Mutating a minibinder against a Dyadobacter NlpE domain protein

Our target was a copper resistance protein NlpE N-terminal domain-containing protein from Dyadobacter.

Target sequence: MKFTRFLILMTLTFASVMATSSSPDPVTYVSASPCDAVARHYLDIPKDLDCEMIKWRLSLHKDPRNQSPTRFELTYTYGMTKPGTEGFMNGGFTKALKGQWSSTKSTAPSAGTDVYKLTPDSGKGSISFLKLDENVLHLLDLKGNLMIGNAGYSYTLNKQ

Starting binder: MDEEEFEKIRKRYKKEEKLYKKVSGGKLSEEEIEIILYSAFKNKLRLEDIDMSMDEFFKLIKK

Every structure and binding outcome here was computed, and none was measured.

The first candidate was S39A, in the binder's second helix, where the serine rested against target S154. In the prediction, this mutation seemed to hurt binding. Alanine still reached S154, so the missing hydroxyl probably mattered in this polar neighborhood.

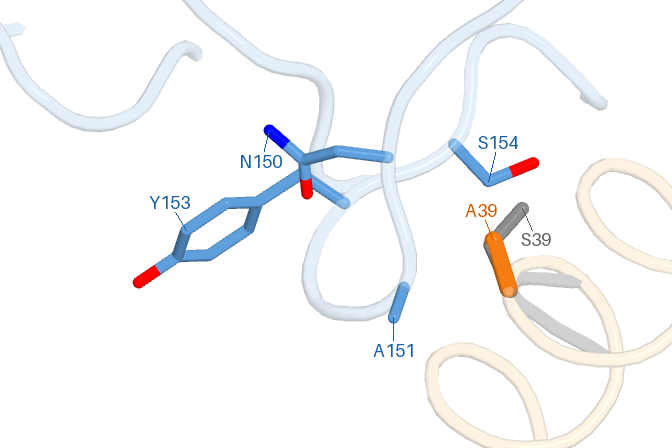
Binder S39A beside target N150, A151 and S154, with the old side chain gray, the new one orange and target residues blue. The close-ups each come from a single predicted structure, whose polar contacts are dashed; only those that persist from model to model count as bonds in the text.

Back on the starting design, I35N/S39L changed binder residues that lay against target N150 and S154, respectively. Predicted affinity fell sharply. The asparagine only grazed N150, the leucine spread across target A151 through S154, and binder K15 lost its salt bridge to target D133. Leucine may have pushed the binder out of position, although either mutation could have been responsible.

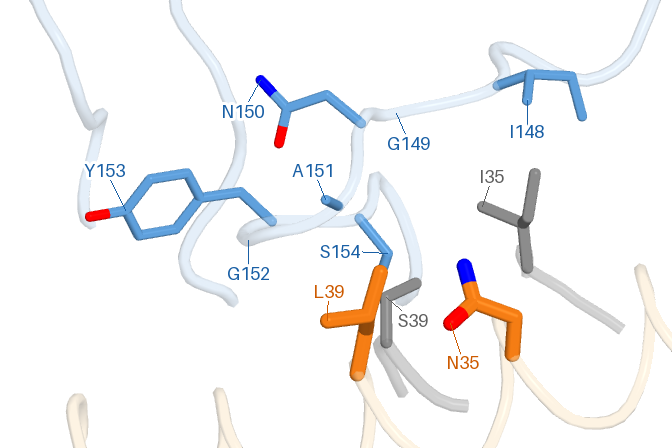
Binder I35N/S39L with the target stretch from I148 to S154.

Next came Y20G, in the first helix. The tyrosine sat against target L132, H138 and L146 and hydrogen bonded to H138 and T156. From what the model said, the mutation likely diminished binding a great deal. The binder could no longer be placed reliably. Glycine offers neither ring nor hydroxyl and tends to loosen a helix, so it probably removed an anchor.

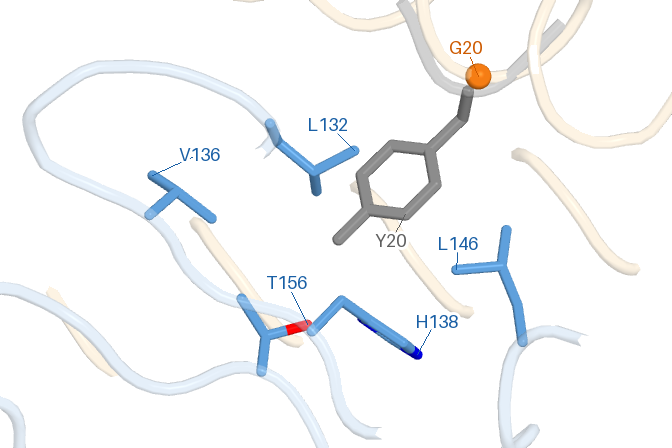
Binder Y20G among target L132, H138, L146 and T156.

S39Y/N43F put aromatic rings in place of the binder serine beside target S154 and an asparagine that skimmed target S31, A32, G152 and S154. One would expect this variant to bind far more weakly than the starting design. No dependable arrangement emerged. Tyrosine may have been too large for position 39, but the paired mutations left that open.

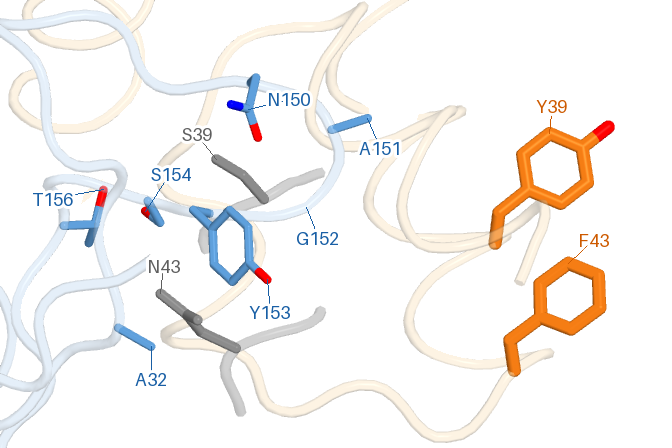
Binder S39Y/N43F laid onto the earlier design's pose, near target A32, N150 and S154.

A40S added a hydroxyl to a second-helix alanine that touched target T156. This variant was predicted to bind better. Serine kept that contact and hydrogen bonded to target N158, while binder S39 gained a hydrogen bond to the backbone of target N150. A small polar residue apparently suited this polar strand. The A40S variant became the best design so far.

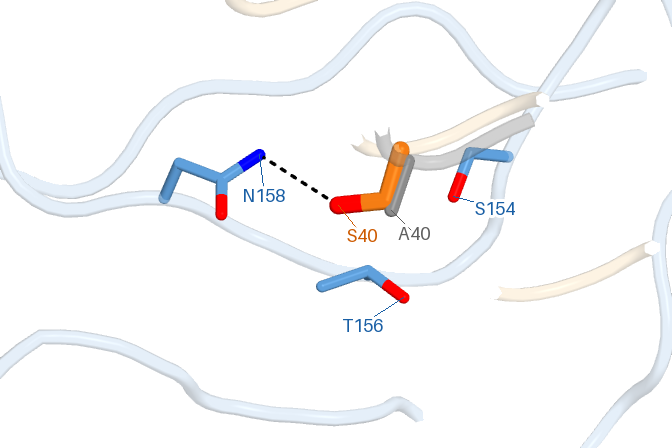
Binder A40S facing target S154, T156 and N158.

On that background, L28W enlarged a binder loop residue that leaned on target I148. The mutation seemed to hurt modelled binding badly. Tryptophan reached target L146 as well as I148, but binder I36 came away from target H138. Perhaps the big ring propped the neighboring helix off the surface.

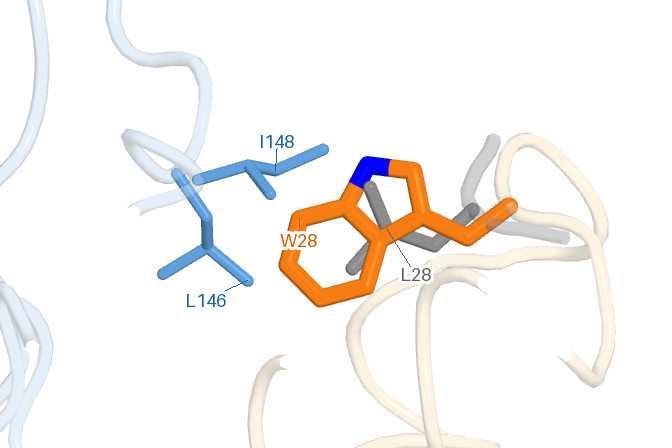
Binder L28W next to target L146 and I148.

L19Y changed a first-helix leucine lying against target L132 and D133. Relative to the best design so far, computed affinity decreased. Tyrosine kept only L132. Binder S40 gained a hydrogen bond to target T156, but binder Y20 and S39 lost theirs to target T156 and N150, suggesting that the ring shifted the fit.

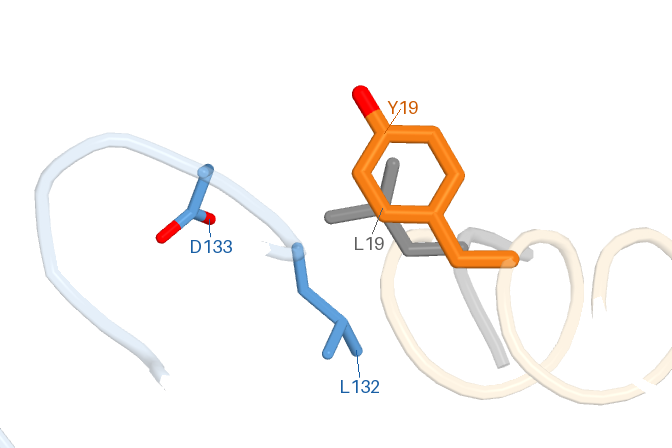
Binder L19Y alongside target L132 and D133.

E16D/I36T shortened binder E16, which touched target V136, and binder I36, which covered target H138 and I148. According to the model, this likely diminished binding. The aspartate sat near the like charge of target D133, and threonine made only glancing contacts. Repulsion, lost hydrophobic packing or both could explain the result.

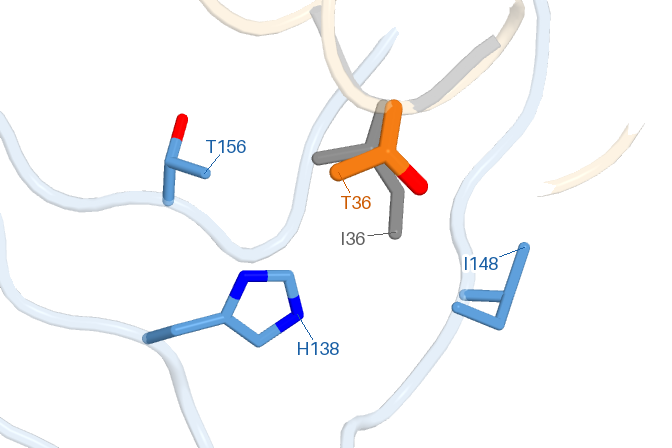
Binder I36T with target H138, I148 and T156.

S24V/K44G replaced a first-helix serine that brushed target P109 and a second-helix lysine that lay along target N158 and hydrogen bonded to it. One would expect much weaker binding than with A40S alone. Valine pressed against target P109 and L146, binder V23 lost target L130, and glycine scarcely reached N158. Crowding at one site could not be separated from lost contact at the other.

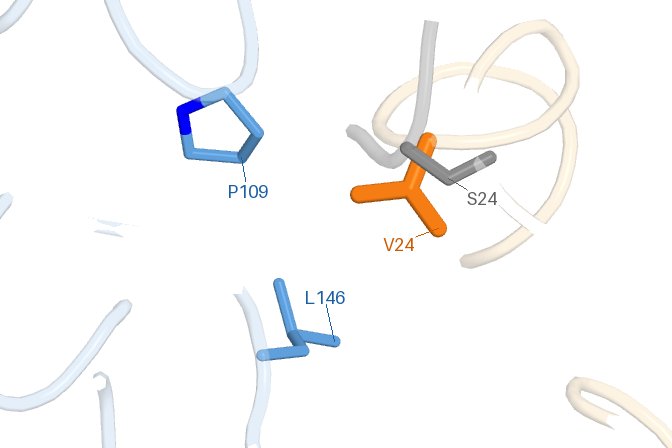
Binder S24V near target P109 and L146.

Y20N/I35W exchanged the binder tyrosine on target L132, H138 and L146, along with the isoleucine on target N150. The variant was predicted to bind far worse, and the model found no convincing placement. Losing the tyrosine was a plausible cause, given Y20G, though the tryptophan may have contributed.

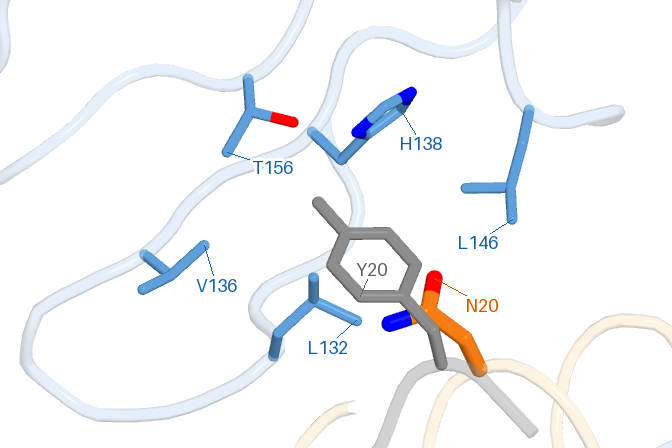
Binder Y20N among target L132, H138, L146 and T156.

In N43F/S53T, the binder's asparagine had hydrogen bonded to the backbone of target A32, while its loop serine had no lasting target contact. Together, the mutations seemed to help predicted binding. Phenylalanine lay across target V30, S31 and A32, and threonine still had no steady partner. Covering that strand with a ring was the likelier benefit, though this candidate did not isolate it. Both mutations joined A40S in the best design so far.

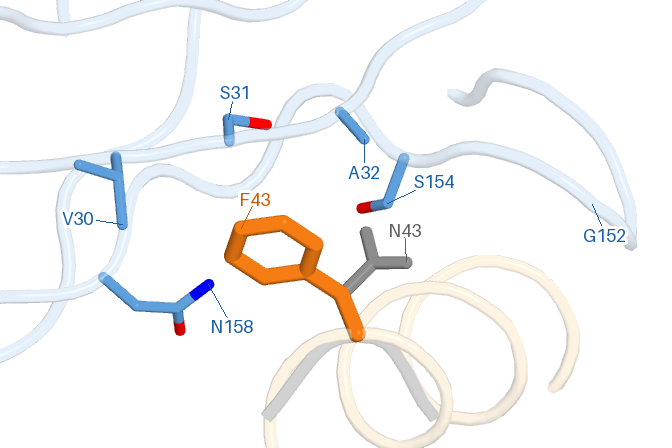
Binder N43F by target V30, S31 and A32.

S24Y returned to the binder serine that now grazed target P109 and L146. Predicted affinity dropped steeply. Tyrosine contacted target P109, L130 and L146 and hydrogen bonded to the backbone of G144. However, binder V23, L28 and E32 lost their contacts with target L130, L146 and I148, respectively. The ring apparently made room for itself at its neighbors' expense.

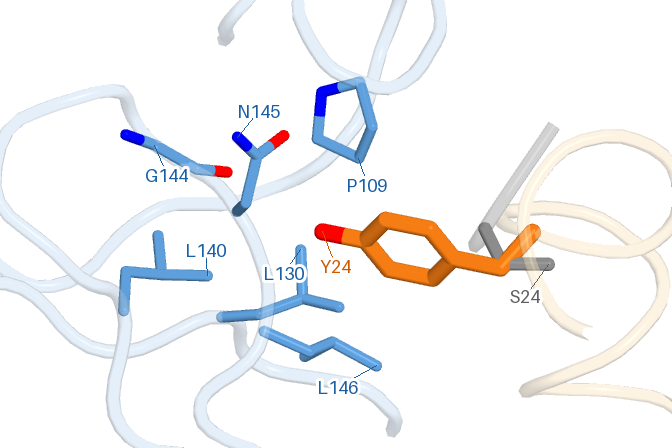
Binder S24Y with target P109, L130, G144 and L146.

S24G/F43N removed that same serine side chain and took the binder's phenylalanine off target V30, S31 and A32. The model indicated that this likely weakened binding. Glycine made no stable contact, and asparagine recovered its hydrogen bond to the A32 backbone. That fitted the idea that the ring was worth more than the bond, although glycine could also have loosened the first helix.

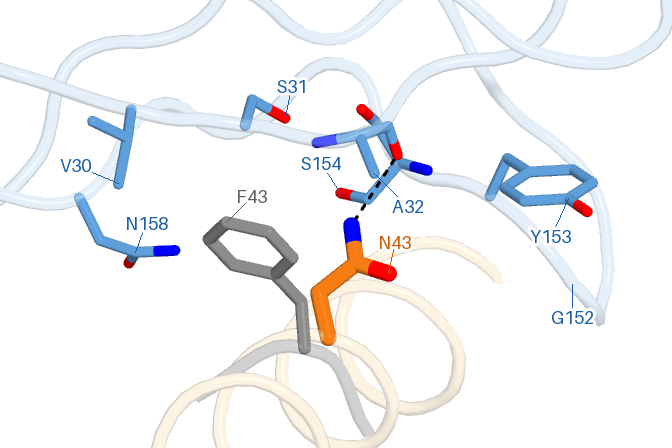
Binder F43N opposite target V30, S31 and A32.

R46K swapped a second-helix arginine that lay against target E86 and formed a salt bridge with it. One would expect this variant to bind about as tightly as the best design so far. Lysine kept the salt bridge without the packing, suggesting that charge was what counted here. Arginine stayed.

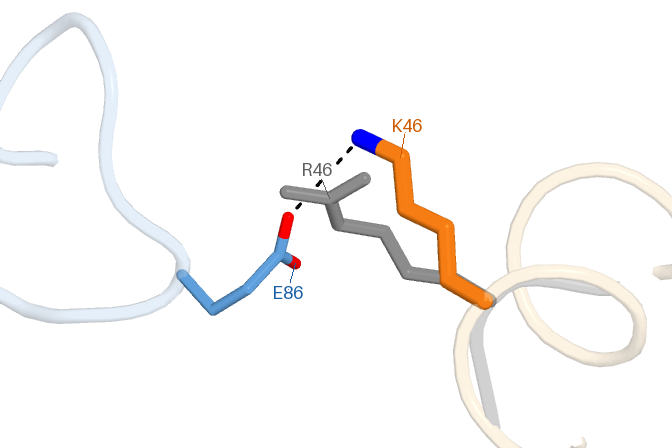
Binder R46K and target E86.

K44R made the opposite swap at the binder lysine that touched and hydrogen bonded to target N158. The variant was computed to bind better. Arginine made the same kinds of contact, so these alone did not explain the gain. Farther away, binder R12 formed a salt bridge with target D133, and binder E16 and Y20 settled against target L132 and L146, though Y20 lost its bond to target T156. The binder may have reseated a little. K44R was carried forward.

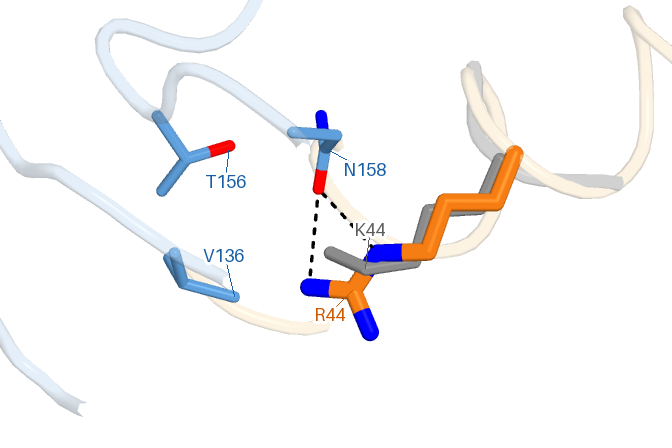
Binder K44R near target V136, T156 and N158.

K22R/F43L changed a first-helix lysine with no regular partner and the binder phenylalanine covering target V30, S31, A32 and N158. The pair seemed to hurt binding in the model. Arginine only skimmed target P109 and T113, and leucine held only A32. The reduced coverage again pointed toward a ring at position 43, with the caveat that the mutations came together.

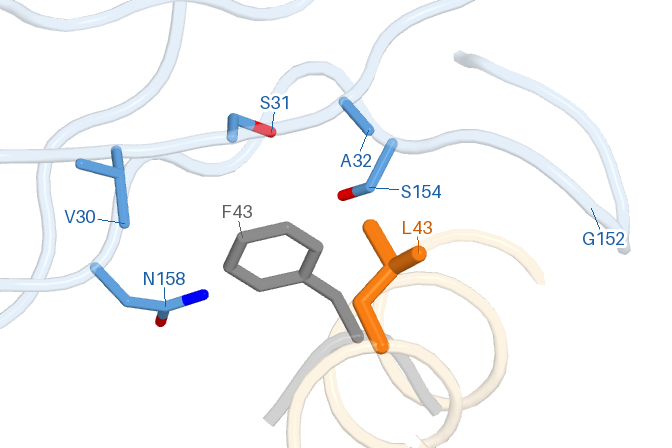
Binder F43L with target V30, S31, A32 and N158.

E32R reversed the charge of a second-helix glutamate resting on target I148. Against the best design so far, predicted affinity decreased. Arginine found no lasting partner, and binder R46 lost its salt bridge to target E86. Glutamate's carbon chain had probably supplied useful packing, as charged side chains can.

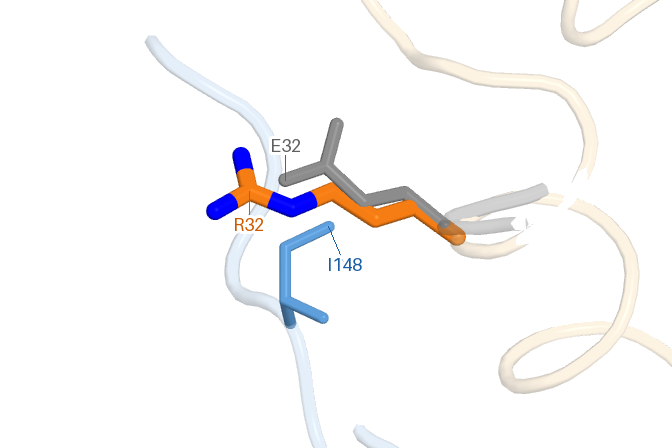
Binder E32R beside target I148.

The best design overall was therefore A40S/N43F/K44R/S53T. It was predicted to bind far better than the starting design, and its interface was modelled with confidence.

Final binder: MDEEEFEKIRKRYKKEEKLYKKVSGGKLSEEEIEIILYSSFKFRLRLEDIDMTMDEFFKLIKK

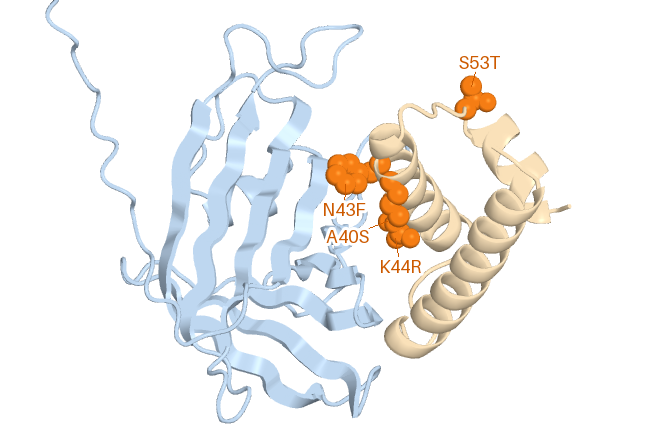
The final complex, with the target pale blue, the binder pale orange and the side chains of A40S/N43F/K44R/S53T as orange spheres.

So what did this target want? On the binder's first helix, the predictions favored tyrosine at 20, against target L132, H138 and L146, with leucine at 19 and a small serine at 24. The positive charges of binder R12 and K15 met target D133. Binder L28, E32 and I36 together covered target I148, and binder I35 rested on target N150. Farther along the second helix, the predictions favored serines at 39 and 40, hydrogen bonding to the target's N150 backbone and T156, then phenylalanine at 43 over target V30 to A32, and arginine at 44 against target N158. Either arginine or lysine served at 46, opposite target E86.

The predictions went against extra bulk at binder positions 19, 24 and 28, against removing Y20 and against reversing the charge at 32. Less certainly, because those mutations came in pairs, they also disfavored large residues at 39 and shorter ones at 16, 36, 43 and 44. A larger side chain often touched more of the target while its neighbors lost their hold, and the favored designs added contacts while leaving most of the existing fit in place.